The target was a bacterial protein of the SMI1 / KNR4 family (SUKH-1), possibly a single domain of it.

Target sequence: MLDIKFIQFLDKKFDKVLPKYTEEYNSKFNELGFNKINSDFVEFWSKYNDEIKGKLGILYPFAYEIRDFDKSLTKILRKQLNLPIQYYSLFNFENEDFLFYDKDIDNVIFIKSNNIQKFLIDNYCDKKWDTFKDFLEYHLNYKK

Starting minibinder sequence: SKKLTEEEREELQEELKEKREEREEALVELAALEKKFKEGKDTEEDREEYDELKEEIMILIIQIARIKKKLAQ

Predicted complex (target, then binder):
């Protein structure tokens, strides 16, 4: 769970979706097999999903991924790159680089465009955050 | 693996430029649709076009990644 000080920071910075949509998104996350180890990821994206701008640019609103997963960026990457199923795309269309959430372990990885095959073959990444919360704090320049 | 000639490198750099231009044009179209969505002026055809642009742009990003890998060799 995200801590109270960080939630207060987020509430000042971003608009929240209506509670009705938060409940709908939580249901969608559950249908996709997101569970307790993903709790920070689910909590964040179920409440905040518009113009998440930070150090790495604007993140793609993950609600669009779960609303119709067959049309998701993640699904496109699975088809076009054979991306392993634990990875979910967080970058929008303005970036040539790749940013993935690992659903199995709650980490986030950044991979430069020219290194995507090294990632797929050798598990290389250019930068890694051990948890989604660590990534958010970095991206949003949150000072504890 | 074979090292690039100067001519091959120039061809890849030109292809990269072309793909980036195609992507930028598609991004402009995507931004216009996103504005319609925020204003509530979107149609079903607009939402279908958005999905098509999304796939087109991701394919371009993958093509760019492949070109950049070749240039890095």
């Amino acid at each position: 769970m995200l801590d109270i000080k960080f939630i207060q920071f987020l509430d000042k910075k971003f608009d929240k979706v209506l509670p009705k949509y938060t409940e709908e998104y939580n249901s969608k996350f559950n249908e996709l097999g997101f569970n307790k180890i993903n709790s920070d990821f689910v909590e964040f994206w179920s409440k905040y999903n518009d113009e998440i701008k930070g150090k790495l640019g604007i993140l793609y609103p993950f609600a669009y991924e779960i609303r119709d997963f067959d049309k998701s960026l993640t699904k496109i990457l699975r088809k076009q790159l054979n991306l392993p199923i634990q990875y979910y795309s967080l970058f929008n269309f303005e970036n040539e680089d790749f940013l993935f959430y690992d659903k199995d372990i709650d980490n986030v990885i950044f991979i430069k465009s020219n290194n995507i095959q090294k990632f797929l073959i050798d598990n290389y990444c250019d930068k890694k955050w051990d948890t989604f919360k660590d990534f958010l704090e970095y991206h949003l320049n949150y000072k504890k | 693996s074979k090292k690039l000639t100067e001519e091959e490198r120039e061809e890849l750099q030109e292809e990269l430029k072309e793909k980036r231009e195609e992507r930028e044009e598609a991004l402009v179209e995507l931004a216009a649709l996103e504005k319609k969505f925020k204003e509530g002026k979107d149609t079903e055809e607009d939402r279908e076009e958005y999905d098509e642009l999304k796939e087109e742009i991701m394919i371009l990003i993958i093509q760019i990644a492949r070109i950049k890998k070749k240039l890095a060799q």

All structures, and every gain, loss or preservation of binding, were computed rather than measured.

Trial 1 made the binder mutations R23->K/I59->S. R23, in the first helix, had hydrogen-bonded to the backbone of target F93 and E94, while I59, in the second, had rested against target Q80. Following these mutations, the complex was predicted to be more stable, and the variant became the current lead. K23 kept the arginine's contacts, and S59 formed a backbone hydrogen bond with Q80, as did binder E55. Less bulk at position 59 may have let the helix settle against Q80, though neither mutation was tested alone.

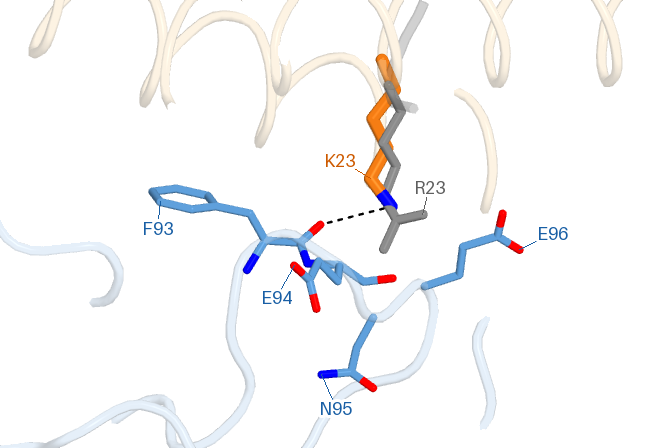
R23->K beside target F93, E94, N95 and E96, with the old side chain gray, the new one orange and target residues blue. Each close-up shows one of several predicted models, with close polar atoms joined by dashes; the discussion ignores those that don't recur across predictions.

Trial 2 introduced M58->V/K69->A in the second helix. M58 had lain against target L73, I76, L77 and F93, and K69 against target N114. The variant was predicted to associate more readily than the current lead and replaced it, so both mutations were carried forward. V58 exchanged L73 for Q80, A69 still met N114, and binder K68 gained a hydrogen bond to target S113. A compact valine may have suited this hydrophobic patch better than a flexible methionine, but the credit could not be divided.

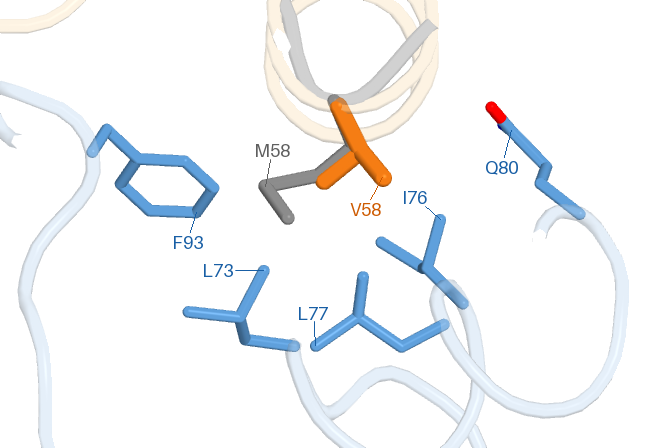
M58->V with target L73, I76, L77, Q80 and F93.

Trial 3 tested R20->E/K23->Y. R20 had formed a salt bridge with target E96, and K23 had hydrogen-bonded to the target backbone from F93 to N95. The prediction indicated a probably neutral change, and the lead was retained. Y23 still bonded to the backbone of F93 and E94 and now leaned on E96, while E20 put a like charge near E96. That new contact may have offset the repulsion, or the salt bridge contributed little.

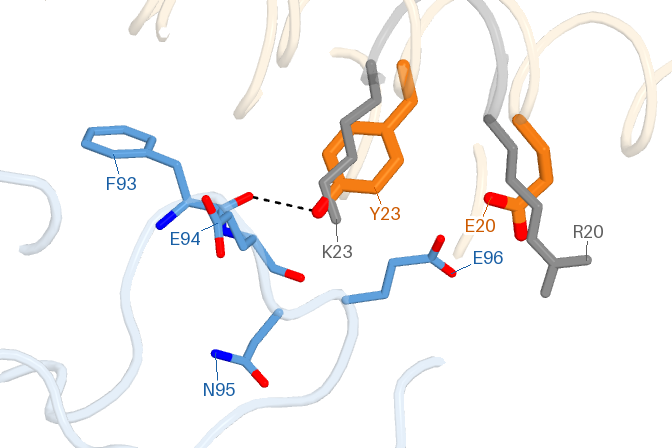
K23->Y and R20->E near target F93, E94, N95 and E96.

Trial 4 combined K23->L, at the lysine bonded to that target loop, with L53->V, at a binder position lacking lasting target contact. Following these mutations, the modelled complex was about equally stable, so neither was kept. L23 only grazed target F93 and E96, while binder E34 gained a hydrogen bond to target Y60. Leucine's side chain cannot hydrogen-bond, which suggested that the lysine's bonds were dispensable.

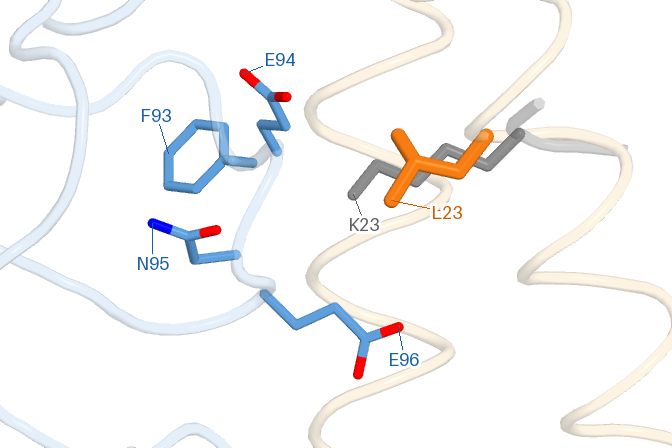
K23->L beside target F93, E94, N95 and E96.

Trial 5 made S59->E/I61->Y. S59 had shared a backbone hydrogen bond with target Q80, and I61 had sat against target F93 and F98. The variant was predicted to associate far less readily than the current lead and was dropped. E59 preserved the bond. Y61 extended to target E96 and D97 and bonded to the backbone of D97 and F98, but binder K23 and L27 lost E94. The large ring may have disturbed the fit of this loop, although the added charge at 59 could also have contributed.

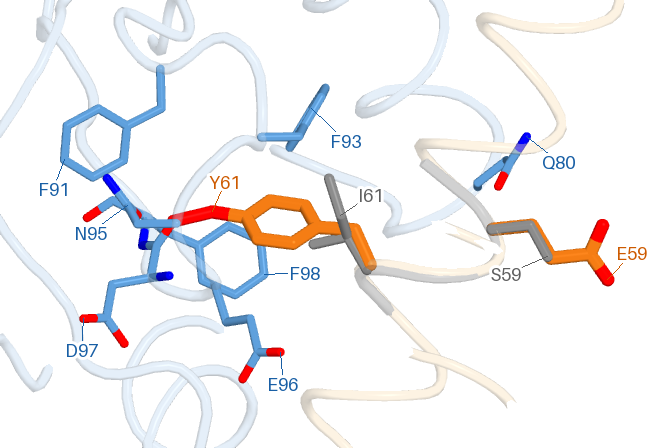
I61->Y and S59->E with target Q80, F93, E96, D97 and F98.

Trial 6 tested V58->I/A65->Q. V58 had touched target I76, L77, Q80 and F93, and A65 had nestled against target F98 and S113. The prediction marked this as probably a far worse binder, and it was discarded. I58 reached L73 instead of Q80, while Q65 left F98 and met S113 and I116. Binder A72 also lost target N114. Glutamine may have been too long for the space alanine occupied, though this trial could not separate the mutations.

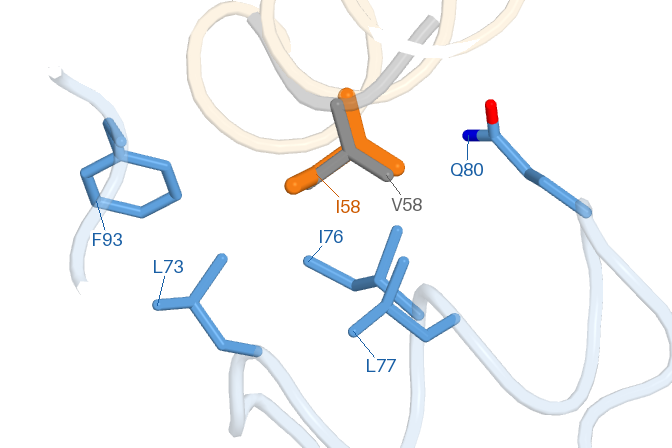
V58->I with target L73, I76, L77, Q80 and F93.

Trial 7 introduced K54->Y/I62->S. K54 had hydrogen-bonded to the backbone of target K71 and touched F93, while I62 had lain against target Q80 and L81. Following these mutations, the complex was predicted to be far less stable, and the lead stood. No reliable binding arrangement emerged, so new contacts could not be assigned. Serine may have removed needed hydrophobic cover from L81, or tyrosine may have crowded the K71 loop.

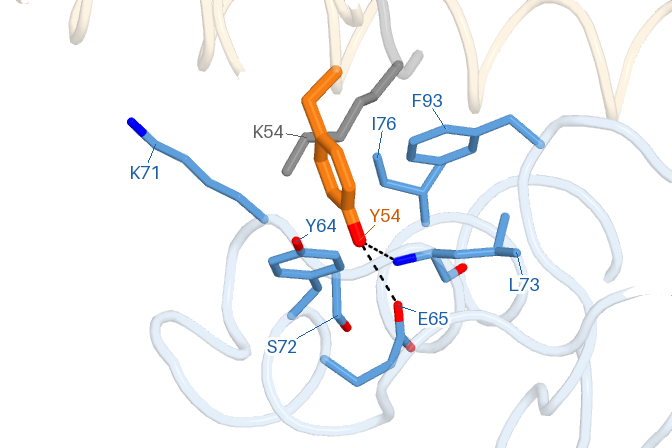
K54->Y among target K71, S72, L73, I76 and F93.

Trial 8 made L27->D/I62->E. L27, in the first helix, had contacted target F93 and E94, and I62 had covered target Q80 and L81. The variant was predicted to associate far less readily than the current lead and was rejected. Again its placement on the target was uncertain. Burying carboxylates against nonpolar side chains is costly, and D27 might also have repelled E94. Both variants that replaced I62 had lost a defined fit, suggesting a need for hydrophobic bulk there.

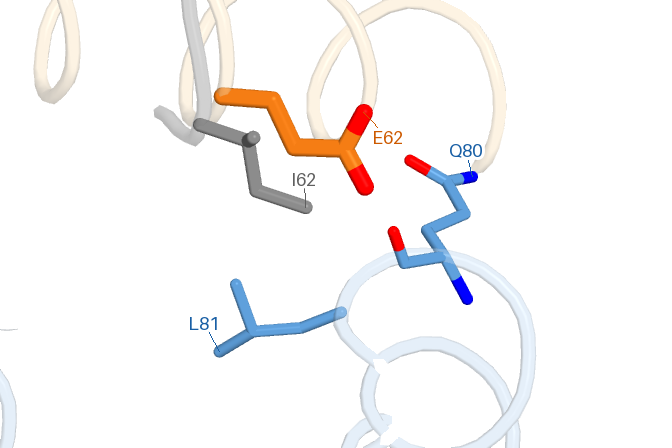
I62->E laid onto the current lead's pose, beside target Q80 and L81.

Trial 9 tested D51->E/A65->D. D51 had formed a salt bridge with target K71, and A65 had touched target F98 and S113. The computed change was probably neutral, leaving the lead in place. E51 still touched K71 but lost the bridge. D65 hydrogen-bonded to the target backbone at N114, N115 and I116. A short carboxylate is well suited to accepting bonds from backbone amides, which may explain why aspartate was accommodated where the glutamine variant had fared poorly.

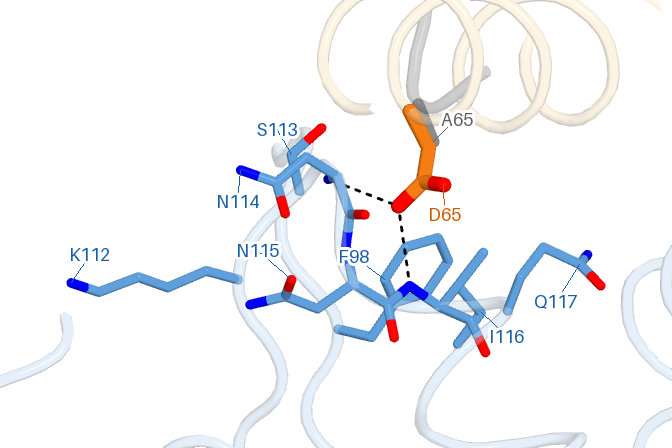
A65->D with target F98, S113, N114, N115 and I116.

Trial 10 combined L27->V/I61->F. Both original residues had touched target F93, with L27 also reaching E94 and I61 reaching F98. Following these mutations, the modelled complex was far less stable, and both were abandoned. V27 retained only F93. F61 left F93 and lay against E96, D97 and F98, while binder K23 lost E94 and V58 lost F93. The resemblance to the tyrosine variant pointed to crowding by an aromatic ring at 61, though shortening L27 could have added to the loss.

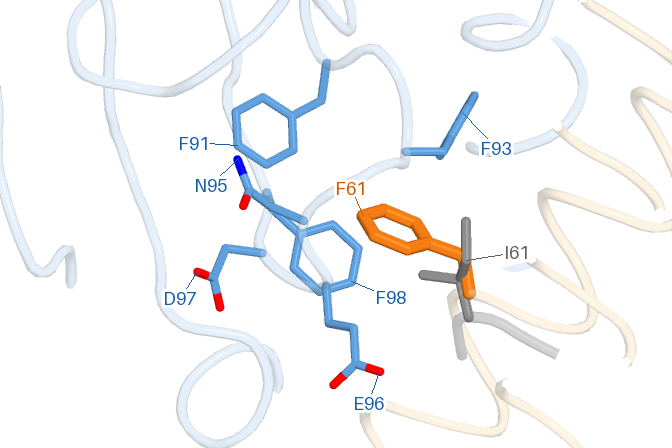
I61->F with target F93, E96, D97 and F98.

Trial 11 made E18->Q/I61->A. E18 had no persistent target contact, whereas I61 had spanned target F93 and F98. The variant was predicted to associate about as readily as the current lead, which was kept. Q18 stayed clear of the target, A61 touched only F93, and binder E55 gained a hydrogen bond to target Q80. Position 61 apparently tolerated shrinking better than enlargement. K23 lost E94 here too, so that loss alone did not explain the aromatic variants' results.

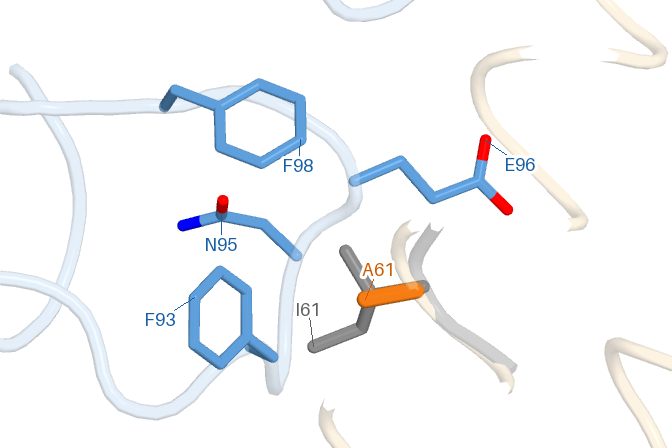
I61->A beside target F93, N95, E96 and F98.

Trial 12 introduced K54->A/I57->L. Both residues had bordered target F93, and K54 had also bonded to the backbone of target K71. The prediction was of a probably neutral change, and neither mutation was adopted. A54 and L57 both maintained contact with F93. The K71 bond disappeared, while binder E55 gained one to target Q80. Nonpolar contact with the ring seemed sufficient here without the lysine's bond.

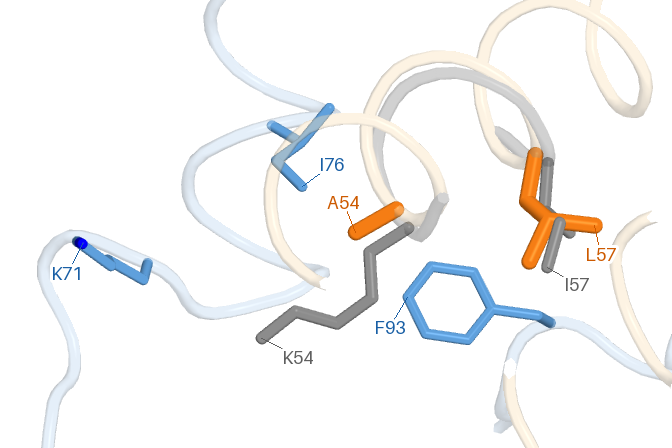
K54->A and I57->L with target K71, I76 and F93.

Trial 13 tested E24->A/S59->A. E24 had made no regular contact with the target, and S59 had shared a backbone hydrogen bond with target Q80. Following these mutations, the complex was predicted to be about equally stable, so the lead was unchanged. A24 remained outside the interface and A59 kept the bond. As with glutamate earlier, that bond evidently did not require the serine hydroxyl.

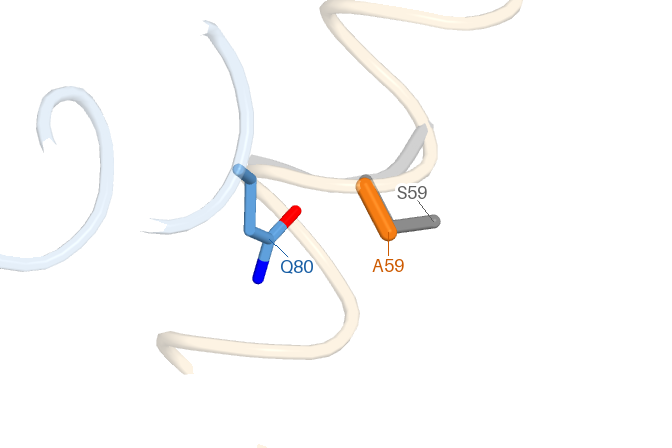
S59->A beside target Q80.

Trial 14 made K23->N/A69->S. K23 had bonded to the backbone of target F93, E94 and N95, and A69 had touched target N114. The variant was predicted to associate about as readily as the current lead and was not carried forward. The shorter N23 bonded only to F93, S69 just brushed N114, and binder Y50 gained a hydrogen bond to target Y60. Position 23 again appeared permissive, perhaps because small losses were balanced elsewhere.

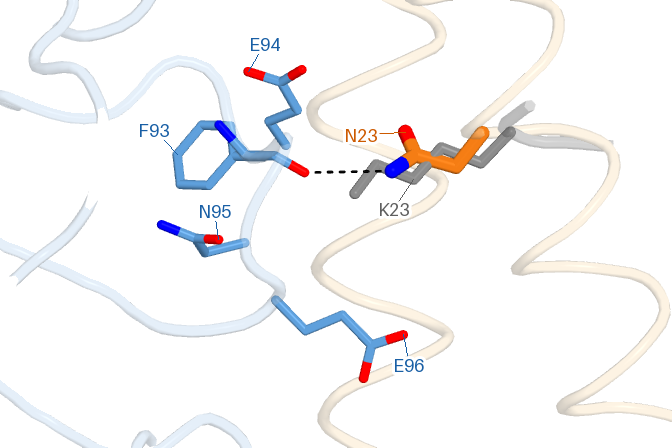
K23->N near target F93, E94, N95 and E96.

Trial 15 paired V58->I with A69->Y. V58 had met target I76, L77, Q80 and F93, and A69 had met target N114. The prediction pointed to a probably neutral change, and the lead remained. I58 again traded Q80 for L73 while holding F93, and Y69 made only glancing contact with N114. Since isoleucine was tolerated here, A65->Q became the likelier cause of the large predicted loss in trial 6.

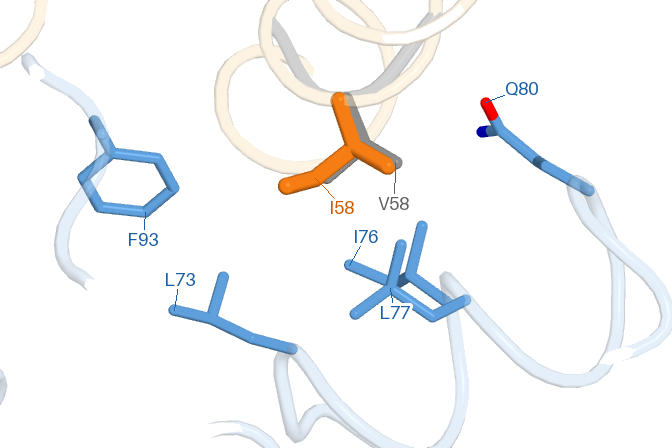
V58->I among target L73, I76, L77, Q80 and F93.

Trial 16 tested I57->M/V58->L. Both residues had touched target F93, with V58 also reaching I76, L77 and Q80. Following these mutations, the modelled complex was less stable, and they were set aside. M57 kept F93, but L58 lost F93 and Q80, lying against L73, I76 and L77. Valine and isoleucine branch next to the backbone and may have filled this site better than leucine, although M57 could have shared responsibility.

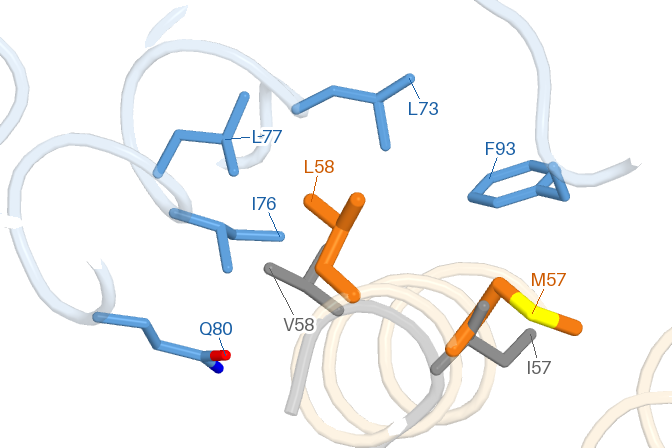
V58->L and I57->M with target L73, I76, L77, Q80 and F93.

Trial 17 introduced E55->G/A65->T. E55 had rested on target I76 and shared a backbone hydrogen bond with Q80, while A65 had contacted target F98 and S113. The variant was predicted to associate far less readily than the current lead and was dropped. G55 scarcely reached I76, T65 met F98, S113 and I116 only faintly, and binder V58 lost Q80 and F93. Glycine removes a side chain and tends to destabilize helices, and branched threonine may have fitted poorly. Either could have loosened the interface.

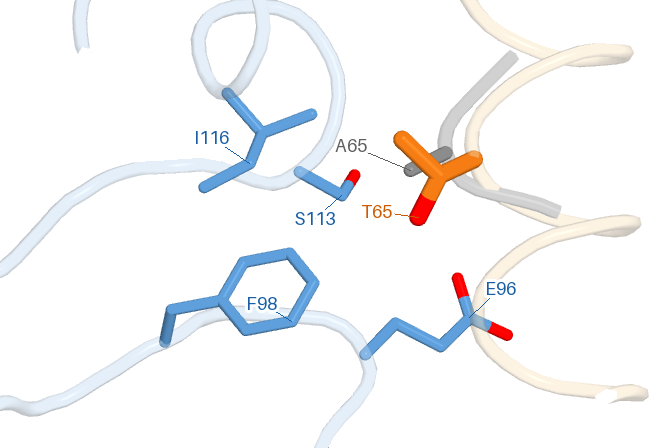
A65->T with target E96, F98, S113 and I116.

Trial 18 made R20->Q/S59->A. R20 had formed the salt bridge with target E96, and S59 the backbone hydrogen bond with target Q80. The computed change was probably neutral, and the lead was retained. Q20 hydrogen-bonded to E96 and A59 preserved the Q80 bond, though binder K68 lost target S113. Together with the glutamate variant, this suggested that position 20 did not need a positive charge.

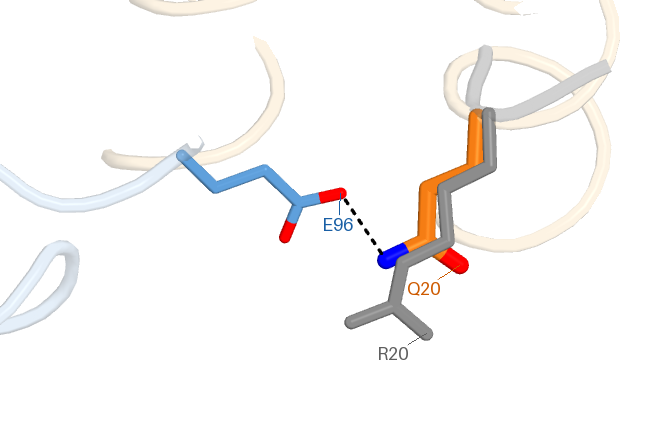
R20->Q beside target E96.

The best design overall came from trial 2 and carried R23->K/M58->V/I59->S/K69->A. It was predicted to bind far better than the starting design, with a confidently modelled interface.

Final sequence: SKKLTEEEREELQEELKEKREEKEEALVELAALEKKFKEGKDTEEDREEYDELKEEIVSLIIQIARIKAKLAQ

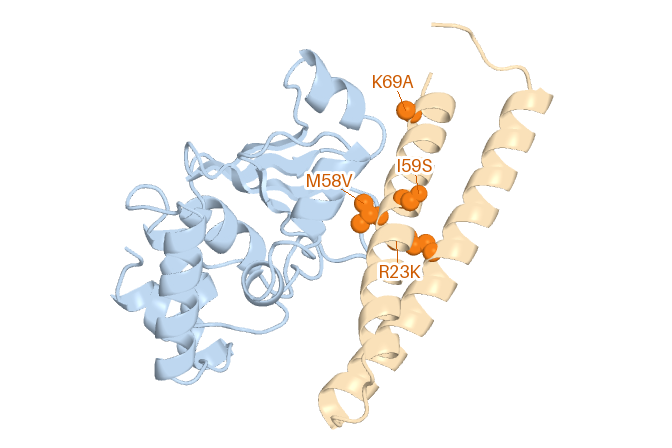
The whole final complex, with the target pale blue, the binder pale orange and side chains that differ from the start as orange spheres.

The predictions favored a binder whose second helix laid compact, nonpolar side chains across target I76, L77, L81, F93 and F98. That meant valine or isoleucine at binder position 58, isoleucine or leucine at 57, isoleucine at 62, and isoleucine or alanine at 61, with L27 and L30 enclosing F93 from the first helix. Serine or alanine suited 59 beside target Q80, and E55 was worth keeping against I76. Position 65 took alanine, or an aspartate able to bond to the target backbone from N114 to I116.

The polar rim was more forgiving. Binder positions 20, 23, 51 and 69 accepted substitutions with little predicted change, as did 54 with alanine, while K68 paired with target E96 and was never varied. The predictions disfavored aromatic rings at 61, polar or charged residues at 62, and glutamine at 65. They also cast doubt on threonine at 65, glycine at 55, leucine at 58 with methionine at 57, tyrosine at 54, glutamate at 59, and aspartate or valine at 27. Because every mutation was tested with a partner, these preferences remained inferences.